# Reading a Binder's Interface, One Edit at a Time

The surface this binder covers is a mixed one. Two helices of the target offer a greasy patch beside a stretch dotted with positive charge, a loop joins in, and the edge of a strand closes off one side. The target is a GxxExxY protein from Bacteria, and the binder is a minibinder of 94 residues.

Everything here, structures and outcomes alike, is computed; nothing has been tested at the bench.

Target sequence: MRQNALAWLWLMGVRLVPMLHKDLTQRVINAAKAVHAELGAGLSRAFYVKALEIELREAGLMAEVDKPVVVHYRGQKIGELGADICVDNAILVLCVEGDDVKPDEYGRLRALLKGLELEVGLLLRFNGARLDIRRVEALPKNKETAATE

Starting binder sequence: SINPDELNDQQLMAVTEDTIIEGAEIAMKIEKFLKKGIGEKKLKKYLKKVKKLIRKQAKLLKADVIDADKMKKLYRISKKYFKKVKKFLKKLEQ

In silico complex, binder last:
């Protein structure tokens, strides 16, 4: 990036924040692309989750499959949501079935991110000629504000 | 040229960031001409819209969920407008 332009943007109150977990998410995306290239479309979610687990571990990443997240209401357990894969305790992955990534998949991923106290998740849809990759970040609670004023 | 319809969210974020940097460089060039008193009315108009496009793209980058459709549209609009402004600035340099 040009440093003069970044300084100008900073004075303008525009802060380009580094993409959270950029290198780790790229490694997960590369693994998912390898899975899609080998298996193609048309399999159930379970095949893609298992294949992605294998590919992530071959890449030297830790992969936790089917991690349960307890949901509470007024201090009482009301059920569990399942996370397909948690990578290096940092990135949450949901494998999506069907022809599209529906809004409720975003809601489910956000709930899982909150429950695991994670900041970044990926929705991966393998059903198609291309791997469909969607990124979700949890809302940041605190941002640098001194340079904007 | 890059077709934004072929990009995933992370690639789209990366090219959007690059486009913001390009817009900042254009704005800095406009400000140099304005300090010299050259082309004031038209350059002030260009500067205003370049800044607006930068802020819109920056806002999309900060969202917790990437709105890929909006980001692709704004990328196309910004690249087209920046090309127009760059052509005008090159004529002023002659």

The binder's first helix does most of the touching. Its early turns, around Q10 and M13, face M19, I29 and R135 of the target. Further along, I20, A24 and M28 meet the target's greasy patch of A5, W8 and L9. The second helix adds K51, I54 and R55 against W8 and M12 of the target. Each step below edits the best design so far and is compared with it.

## Q11E

For binding to the target, is Q11→E an upgrade or a downgrade? A predicted upgrade, and a plain one, so E11 is carried forward.

Q11 sits in the binder's first helix and makes no lasting contact with the target. E11 comes just within reach of the target's K33, while the binder's E6 loses its salt bridge with the target's R130. A negative side chain near a lysine is a reasonable match, which may be why the edit helps, though the contact is slim evidence.

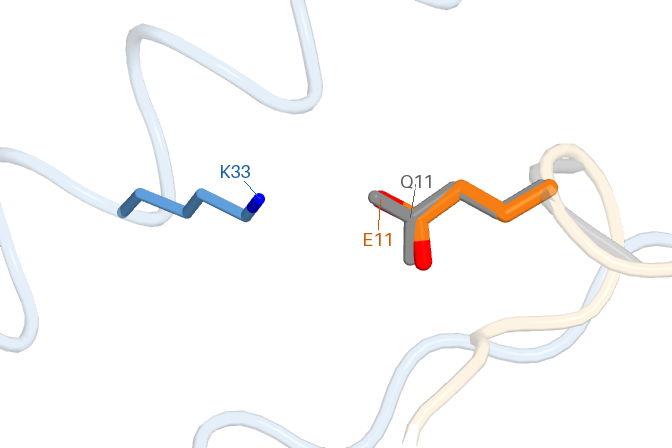
Close-up of Q11E with the target's K33 drawn: old side chain gray, new one orange, target residue blue. Throughout, dashed lines are the polar contacts of just the one model drawn; the text goes by what most predictions agree on, which may be fewer bonds.

## I38G

What does I38→G do to the binder's affinity for the target? Nothing meaningful, by prediction; the best design so far stays as it was, with I38.

This residue lies in the loop between the binder's first and second helices, away from the target. Neither isoleucine nor glycine touches the target there, so a flat result is unsurprising.

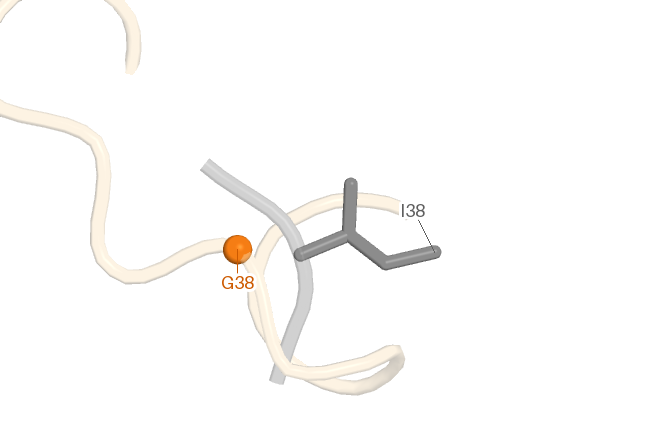
Close-up of I38G, old side chain gray and new one orange, with no target residue close enough to be drawn.

## Q10F + Y46W + I54V

How should Q10→F + Y46→W + I54→V be ranked against the best design so far? Far below it in predicted binding, so none of the three is kept.

In the first helix, Q10 packs against M19, I29 and R135 of the target and hydrogen-bonds to T25 and R135. F10 keeps M19 and I29 and adds K22, T25 and Q26, but gives up R135 and both hydrogen bonds. In the second helix, V54 trades the target's W8 and M12 for V14, while residue 46 touches nothing either way. Lost polar contacts at 10 and lost packing at 54 could each contribute; the step can't separate them.

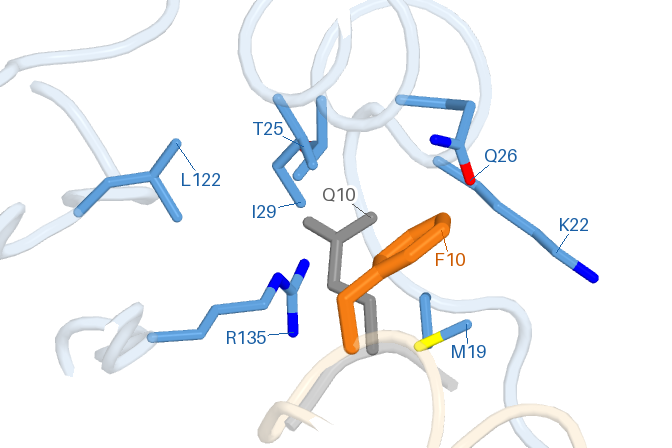
Close-up of Q10F with M19, K22, T25, Q26, I29, L122 and R135 of the target drawn.

## Q10V + I20V + I38G

Does Q10→V + I20→V + I38→G improve binding, or is it a liability? It is predicted to improve binding, plainly, and all three edits join E11 in the best design so far.

V10 lacks the hydrogen bonds of Q10 but packs on I29, I133 and R135 of the target. V20 keeps the target's L9 and lets go of L16. G38 still touches nothing. Nearby, the binder's E11 now packs on Q26 and I29 of the target and hydrogen-bonds to Q26. There are losses too: D9 no longer hydrogen-bonds to the backbone of R135, and M13 slips off M19. The better-placed E11 may explain part of the gain, but the credit belongs to the set.

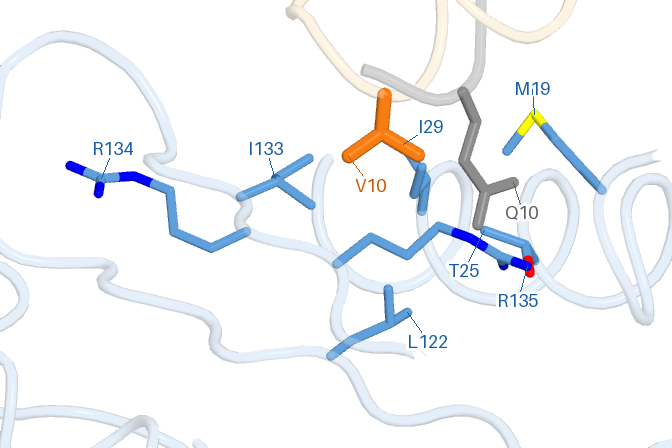
Close-up of Q10V with M19, T25, I29, L122, I133, R134 and R135 of the target drawn.

## D18W

How would you describe the impact of D18→W on binding? Strongly negative, most likely, according to the model. D18 stays.

In the first helix, D18 forms a salt bridge with K22 of the target. W18 finds no partner at all, and E11 loses its contacts with Q26 and I29. V10 and M13 do gain packing on M19, which evidently doesn't compensate. Swapping a negative charge for a large neutral ring beside a lysine removes a good charge match, a likely part of the cost.

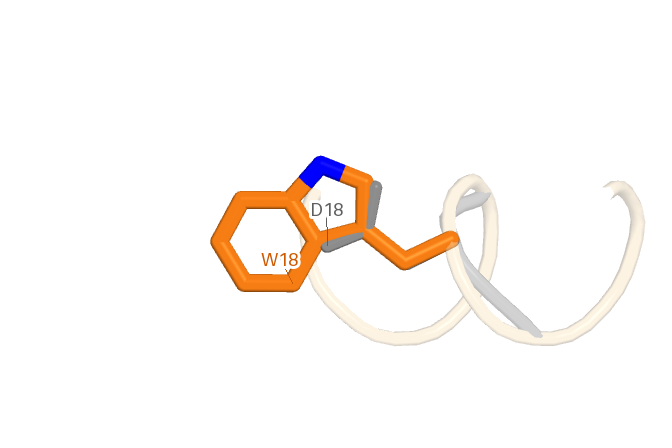
Close-up of D18W, the old binder laid onto the new pose, with no target residue close enough to be drawn.

## V10E + A14F

Is V10→E + A14→F worth pursuing for binding? No, it is predicted to bind worse, and V10 and A14 remain.

On paper E10 looks attractive: it forms a salt bridge with the target's R135, hydrogen-bonds to T25 and packs on M19, I29 and R135. F14, one turn further on, holds K22 of the target but drops the M19 that A14 also touched. Meanwhile E11 loses Q26 and I29. The new polar contacts may simply not repay those losses, and the pair leaves open which edit hurts more.

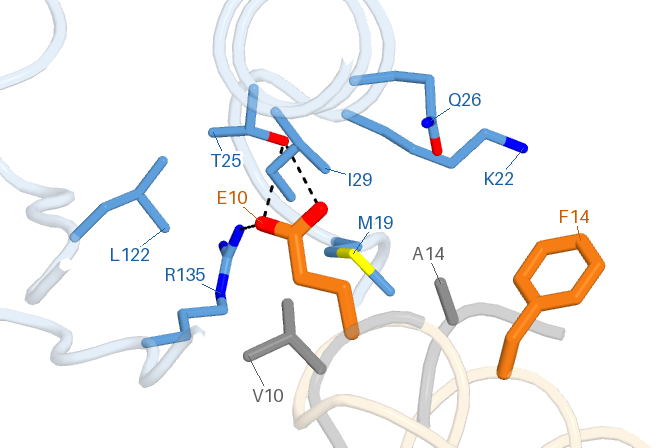
Close-up of V10E and A14F with M19, K22, T25, Q26, I29, L122 and R135 of the target drawn.

## V20A

For binding to the target, is V20→A an upgrade or a downgrade? A predicted downgrade, so V20 is kept.

V20 packs on L9 of the target from the first helix. A20 is too short to hold that contact and only grazes L16. Away from the edit, E25 lets go of the target's M1, and L61 loses a backbone hydrogen bond to K141. With a single edit, the loss traces to this position, and less greasy surface against leucine is the likely reason.

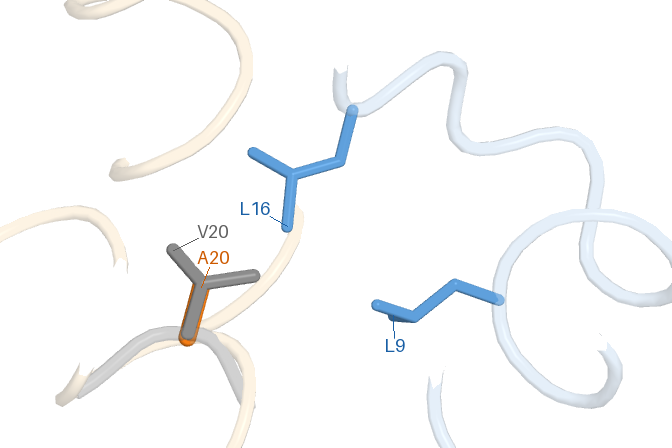
Close-up of V20A with L9 and L16 of the target drawn in blue.

## P4D + V10F

What does P4→D + V10→F do to the binder's affinity for the target? It lowers it a great deal, in the model's estimate. Both edits are dropped.

P4 is in the loop ahead of the first helix and, like D4, touches nothing on the target. F10 reaches M19, K22, T25, Q26 and I29 but leaves I133 and R135, and E11 again loses Q26 and I29. This is the second poor showing for a phenylalanine at 10, each time in company. A bulky ring here may claim room that E11 needs.

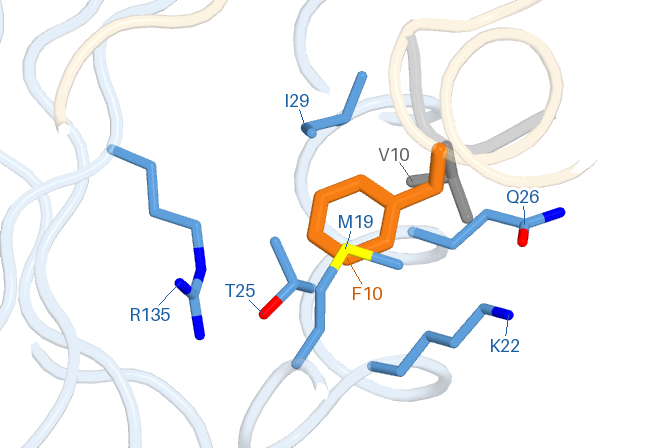
Close-up of V10F, the old binder laid onto the new pose, with M19, K22, T25, Q26, I29 and R135 of the target drawn.

## M28R + D64G

How should M28→R + D64→G be ranked against the best design so far? Below it in predicted binding, so M28 and D64 stay.

M28 sits late in the first helix, against N4, A5 and W8 of the target. R28 still reaches N4 and W8 but not A5. In the loop after the second helix, G64 gains a backbone-to-backbone hydrogen bond with the target's E137. E11, though, loses Q26 and I29. Charged arginine probably suits this greasy spot less well than methionine, but the test is of both edits together.

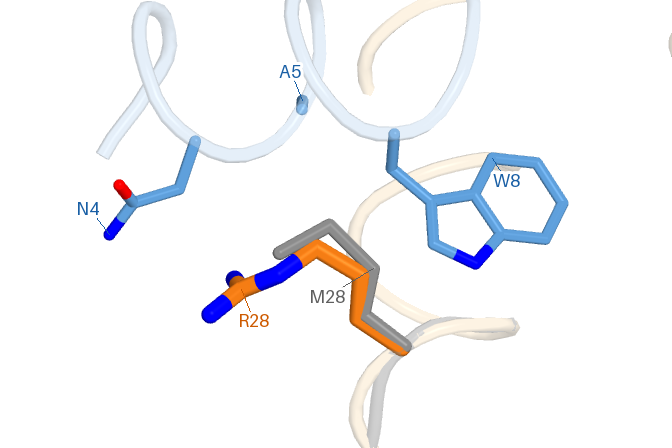
Close-up of M28R, the old binder laid onto the new pose, with N4, A5 and W8 of the target drawn.

## E11L

Does E11→L improve binding, or is it a liability? A serious liability, the model predicts, and E11 stays.

E11 packs on Q26 and I29 of the target, hydrogen-bonds to Q26 and forms a salt bridge with K33. L11 merely brushes Q26. The whole binder also shifts: V10 comes away from R135, and A14 from M19 and K22. Leucine can supply neither the charge nor the hydrogen bond, and since this is the only edit, the large loss points to E11 itself.

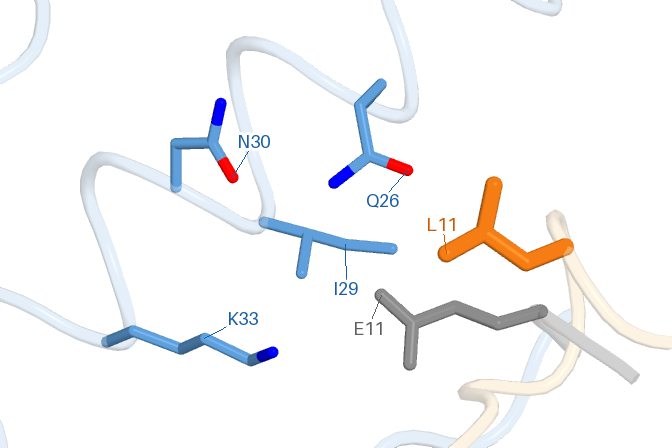
Close-up of E11L with Q26, I29, N30 and K33 of the target drawn.

## N8I + E17F + I21M

How would you describe the impact of N8→I + E17→F + I21→M on binding? Negative, most likely, by prediction; all three are set aside.

I8, in the loop before the first helix, packs on I133 of the target just as N8 does. In the helix, E17 has a salt bridge with K22, a hydrogen bond to the backbone of M19, and packing on L16, P18 and K22. F17 keeps only packing, on L16, V17, P18 and M19. M21 swaps the target's L16 for A5 and L6 while holding R2. The lost charge pairing at 17 is a plausible cause, not an isolated one.

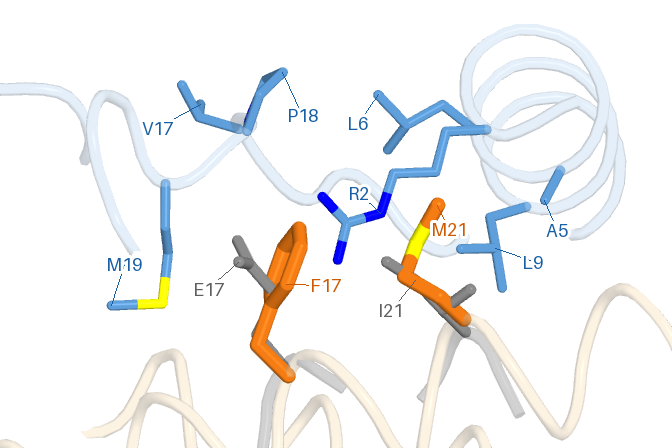
Close-up of E17F and I21M with R2, A5, L6, L9, V17, P18 and M19 of the target drawn.

## E17F + D18M

Is E17→F + D18→M worth pursuing for binding? No, it is predicted to bind far worse, and E17 and D18 are retained.

These neighbours in the first helix both form salt bridges with the target's K22. F17 is left with L16 alone, and M18 scarcely meets R2. E11 loses Q26 and I29 as well. Removing two negative charges facing a lysine is the likeliest reason, though the shares of blame can't be split.

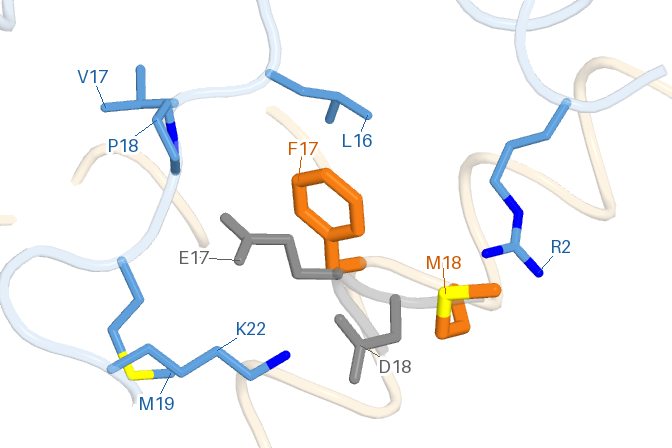
Close-up of E17F and D18M with R2, L16, V17, P18, M19 and K22 of the target drawn.

## N8D + A24R

For binding to the target, is N8→D + A24→R an upgrade or a downgrade? A large predicted downgrade; N8 and A24 stay.

N8 packs on I133 of the target, and A24 nestles against A5, W8 and L9. With both edits the model can't settle on how the two chains fit together, so the new contacts can't be read. A long, charged arginine where a tiny alanine met greasy residues is a likely culprit, but D8 isn't cleared.

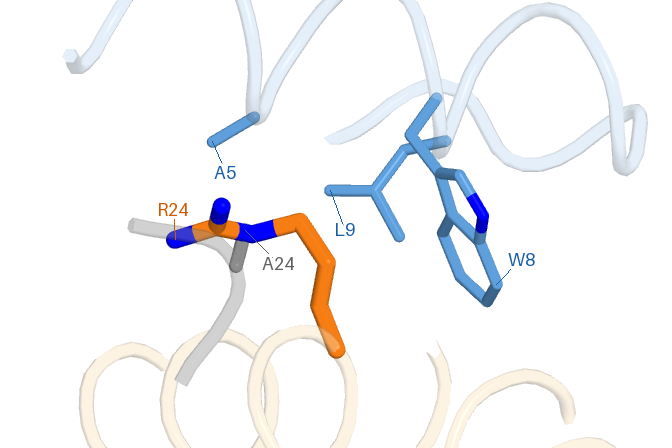
Close-up of A24R with A5, W8 and L9 of the target drawn.

## R55L + D64Y

What does R55→L + D64→Y do to the binder's affinity for the target? It lowers it sharply, by prediction, and neither edit is kept.

In the second helix, R55 packs on M12 of the target and hydrogen-bonds to its backbone; L55 keeps only the packing. Y64 gains contacts with E137, L139 and P140, including a backbone-to-backbone hydrogen bond with E137. Yet E11 loses Q26 and I29. New contacts at the rim may come at the expense of the core here, but the contacts don't fully explain so large a drop.

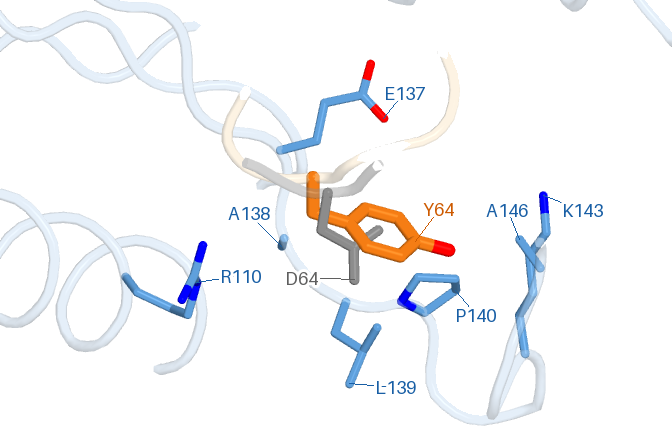
Close-up of D64Y, the old binder laid onto the new pose, with R110, E137, A138, L139, P140, K143 and A146 of the target drawn.

## V65K + F82L

How should V65→K + F82→L be ranked against the best design so far? Above it in predicted binding, plainly, so K65 and L82 are carried forward.

Residue 65 is in the loop after the second helix, and residue 82 is in the third helix. Neither touches the target before or after the change. The contacts don't explain this gain, and the pair can't show which edit brings it.

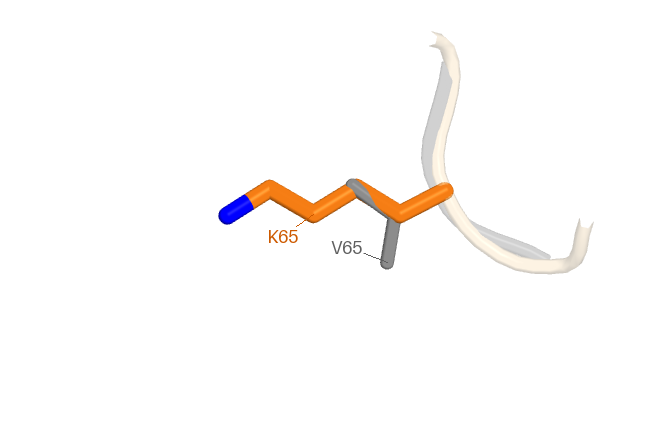
Close-up of V65K, old side chain gray and new one orange, with no target residue close enough to be drawn.

## E11A + M13L + E25R

Does E11→A + M13→L + E25→R improve binding, or is it a liability? A heavy liability, the model predicts, and all three are dropped.

A11 loses everything E11 held: Q26, I29 and the salt bridge with K33 of the target. L13 packs on M19 more firmly than M13 did. R25 gives up the packing E25 had on M1, just skimming M1, R2 and A5. The loss of E11 fits the earlier fall with leucine, while R25 brings positive charge near the target's R2, which may add to the harm.

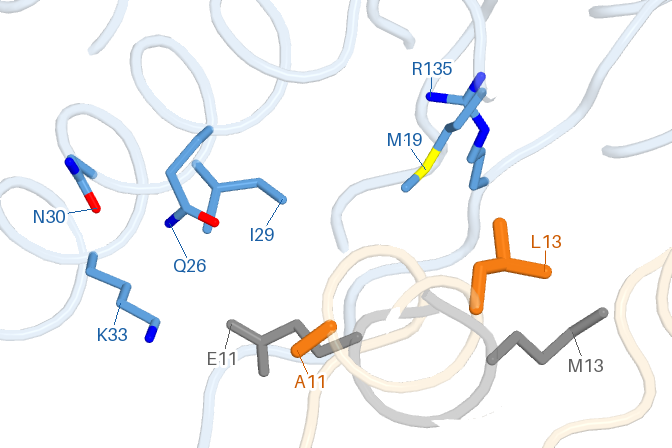
Close-up of E11A and M13L with M19, Q26, I29, N30, K33 and R135 of the target drawn.

## V10W

How would you describe the impact of V10→W on binding? Negative, most likely, in the prediction. V10 stays.

W10 touches far more of the target than V10: M19, K22, T25 and Q26 as well as I29 and R135. But E17, two turns along, loses its packing on L16 and P18 and its hydrogen bond to the backbone of M19. The large ring's own contacts seem not to cover what its neighbour gives up.

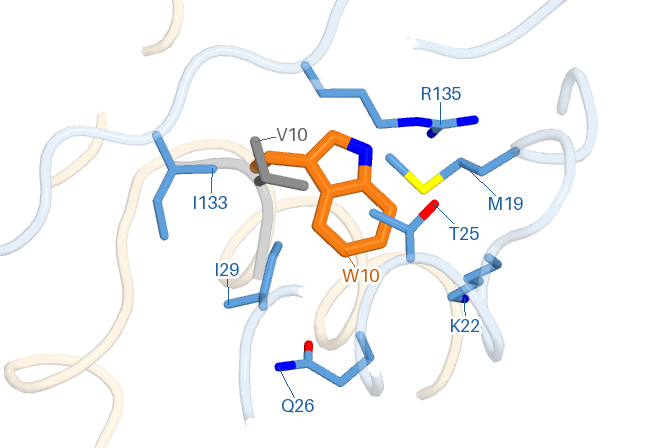
Close-up of V10W with M19, K22, T25, Q26, I29, I133 and R135 of the target drawn.

## R55E

Is R55→E worth pursuing for binding? Not for binding; it is predicted to be unchanged, and R55 remains.

Both side chains pack on M12 of the target from the second helix. Reversing the charge matters little, perhaps because the contact that persists is with an uncharged methionine.

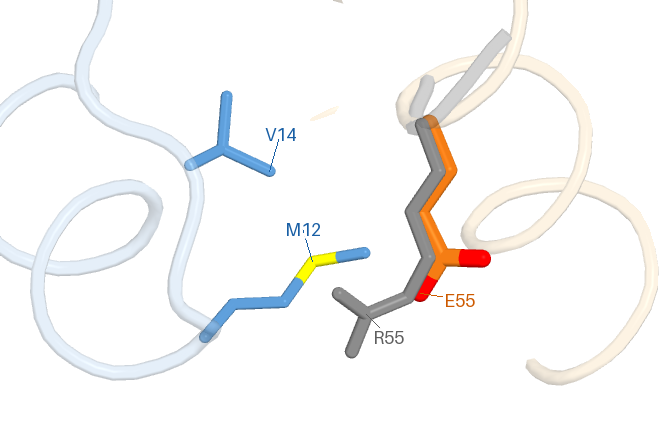
Close-up of R55E with M12 and V14 of the target drawn.

## The design that comes out

The overall best carries Q11E, Q10V, I20V, I38G, V65K and F82L, and is predicted to bind far better than the start.

Final binder sequence: SINPDELNDVELMAVTEDTVIEGAEIAMKIEKFLKKGGGEKKLKKYLKKVKKLIRKQAKLLKADKIDADKMKKLYRISKKYLKKVKKFLKKLEQ

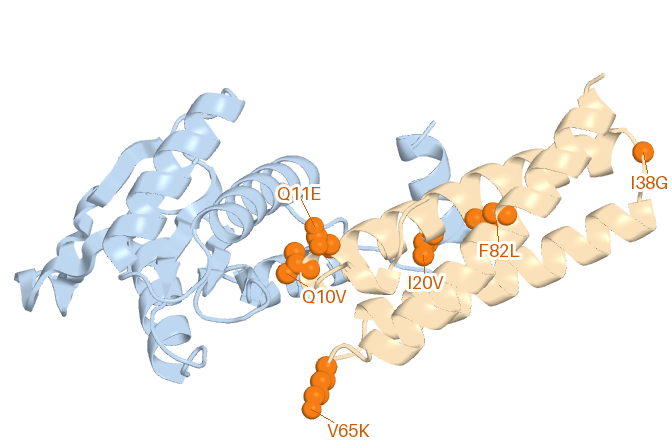
The whole final complex, target pale blue and binder pale orange, with side chains that differ from the start shown as orange spheres.

## What this target wants from a binder

The predictions favor a first helix with two characters. Its early part should carry negative charge toward the target's lysines. E11 serves Q26 and K33, and both replacements, leucine alone and alanine in company, fall far behind. E17 and D18 face K22; every uncharged replacement tried there loses ground, though only D18W was tested alone.

Between those acids, position 10 favors modest size. Valine arrives in a winning set, while tryptophan alone, and phenylalanine and glutamate in company, do worse despite rich contacts of their own. Judge such an edit by what its neighbours lose as well as by what it gains.

Further along, the helix should turn small and greasy toward A5, W8 and L9 of the target. V20 beats alanine in a direct test. A24 and M28 look best left uncharged, though arginine was tried at each only alongside another edit. In the second helix, I54 packs on W8, L9 and M12 and is probably worth keeping, while position 55 accepts arginine or glutamate equally.

Away from the interface, K65 and L82 come with a gain that contacts can't account for, so treat them as a useful pair rather than a rule. What to avoid, on these predictions, is bulk at 10, lost negative charge at 11 and 18, and, more tentatively, positive charge against the greasy patch.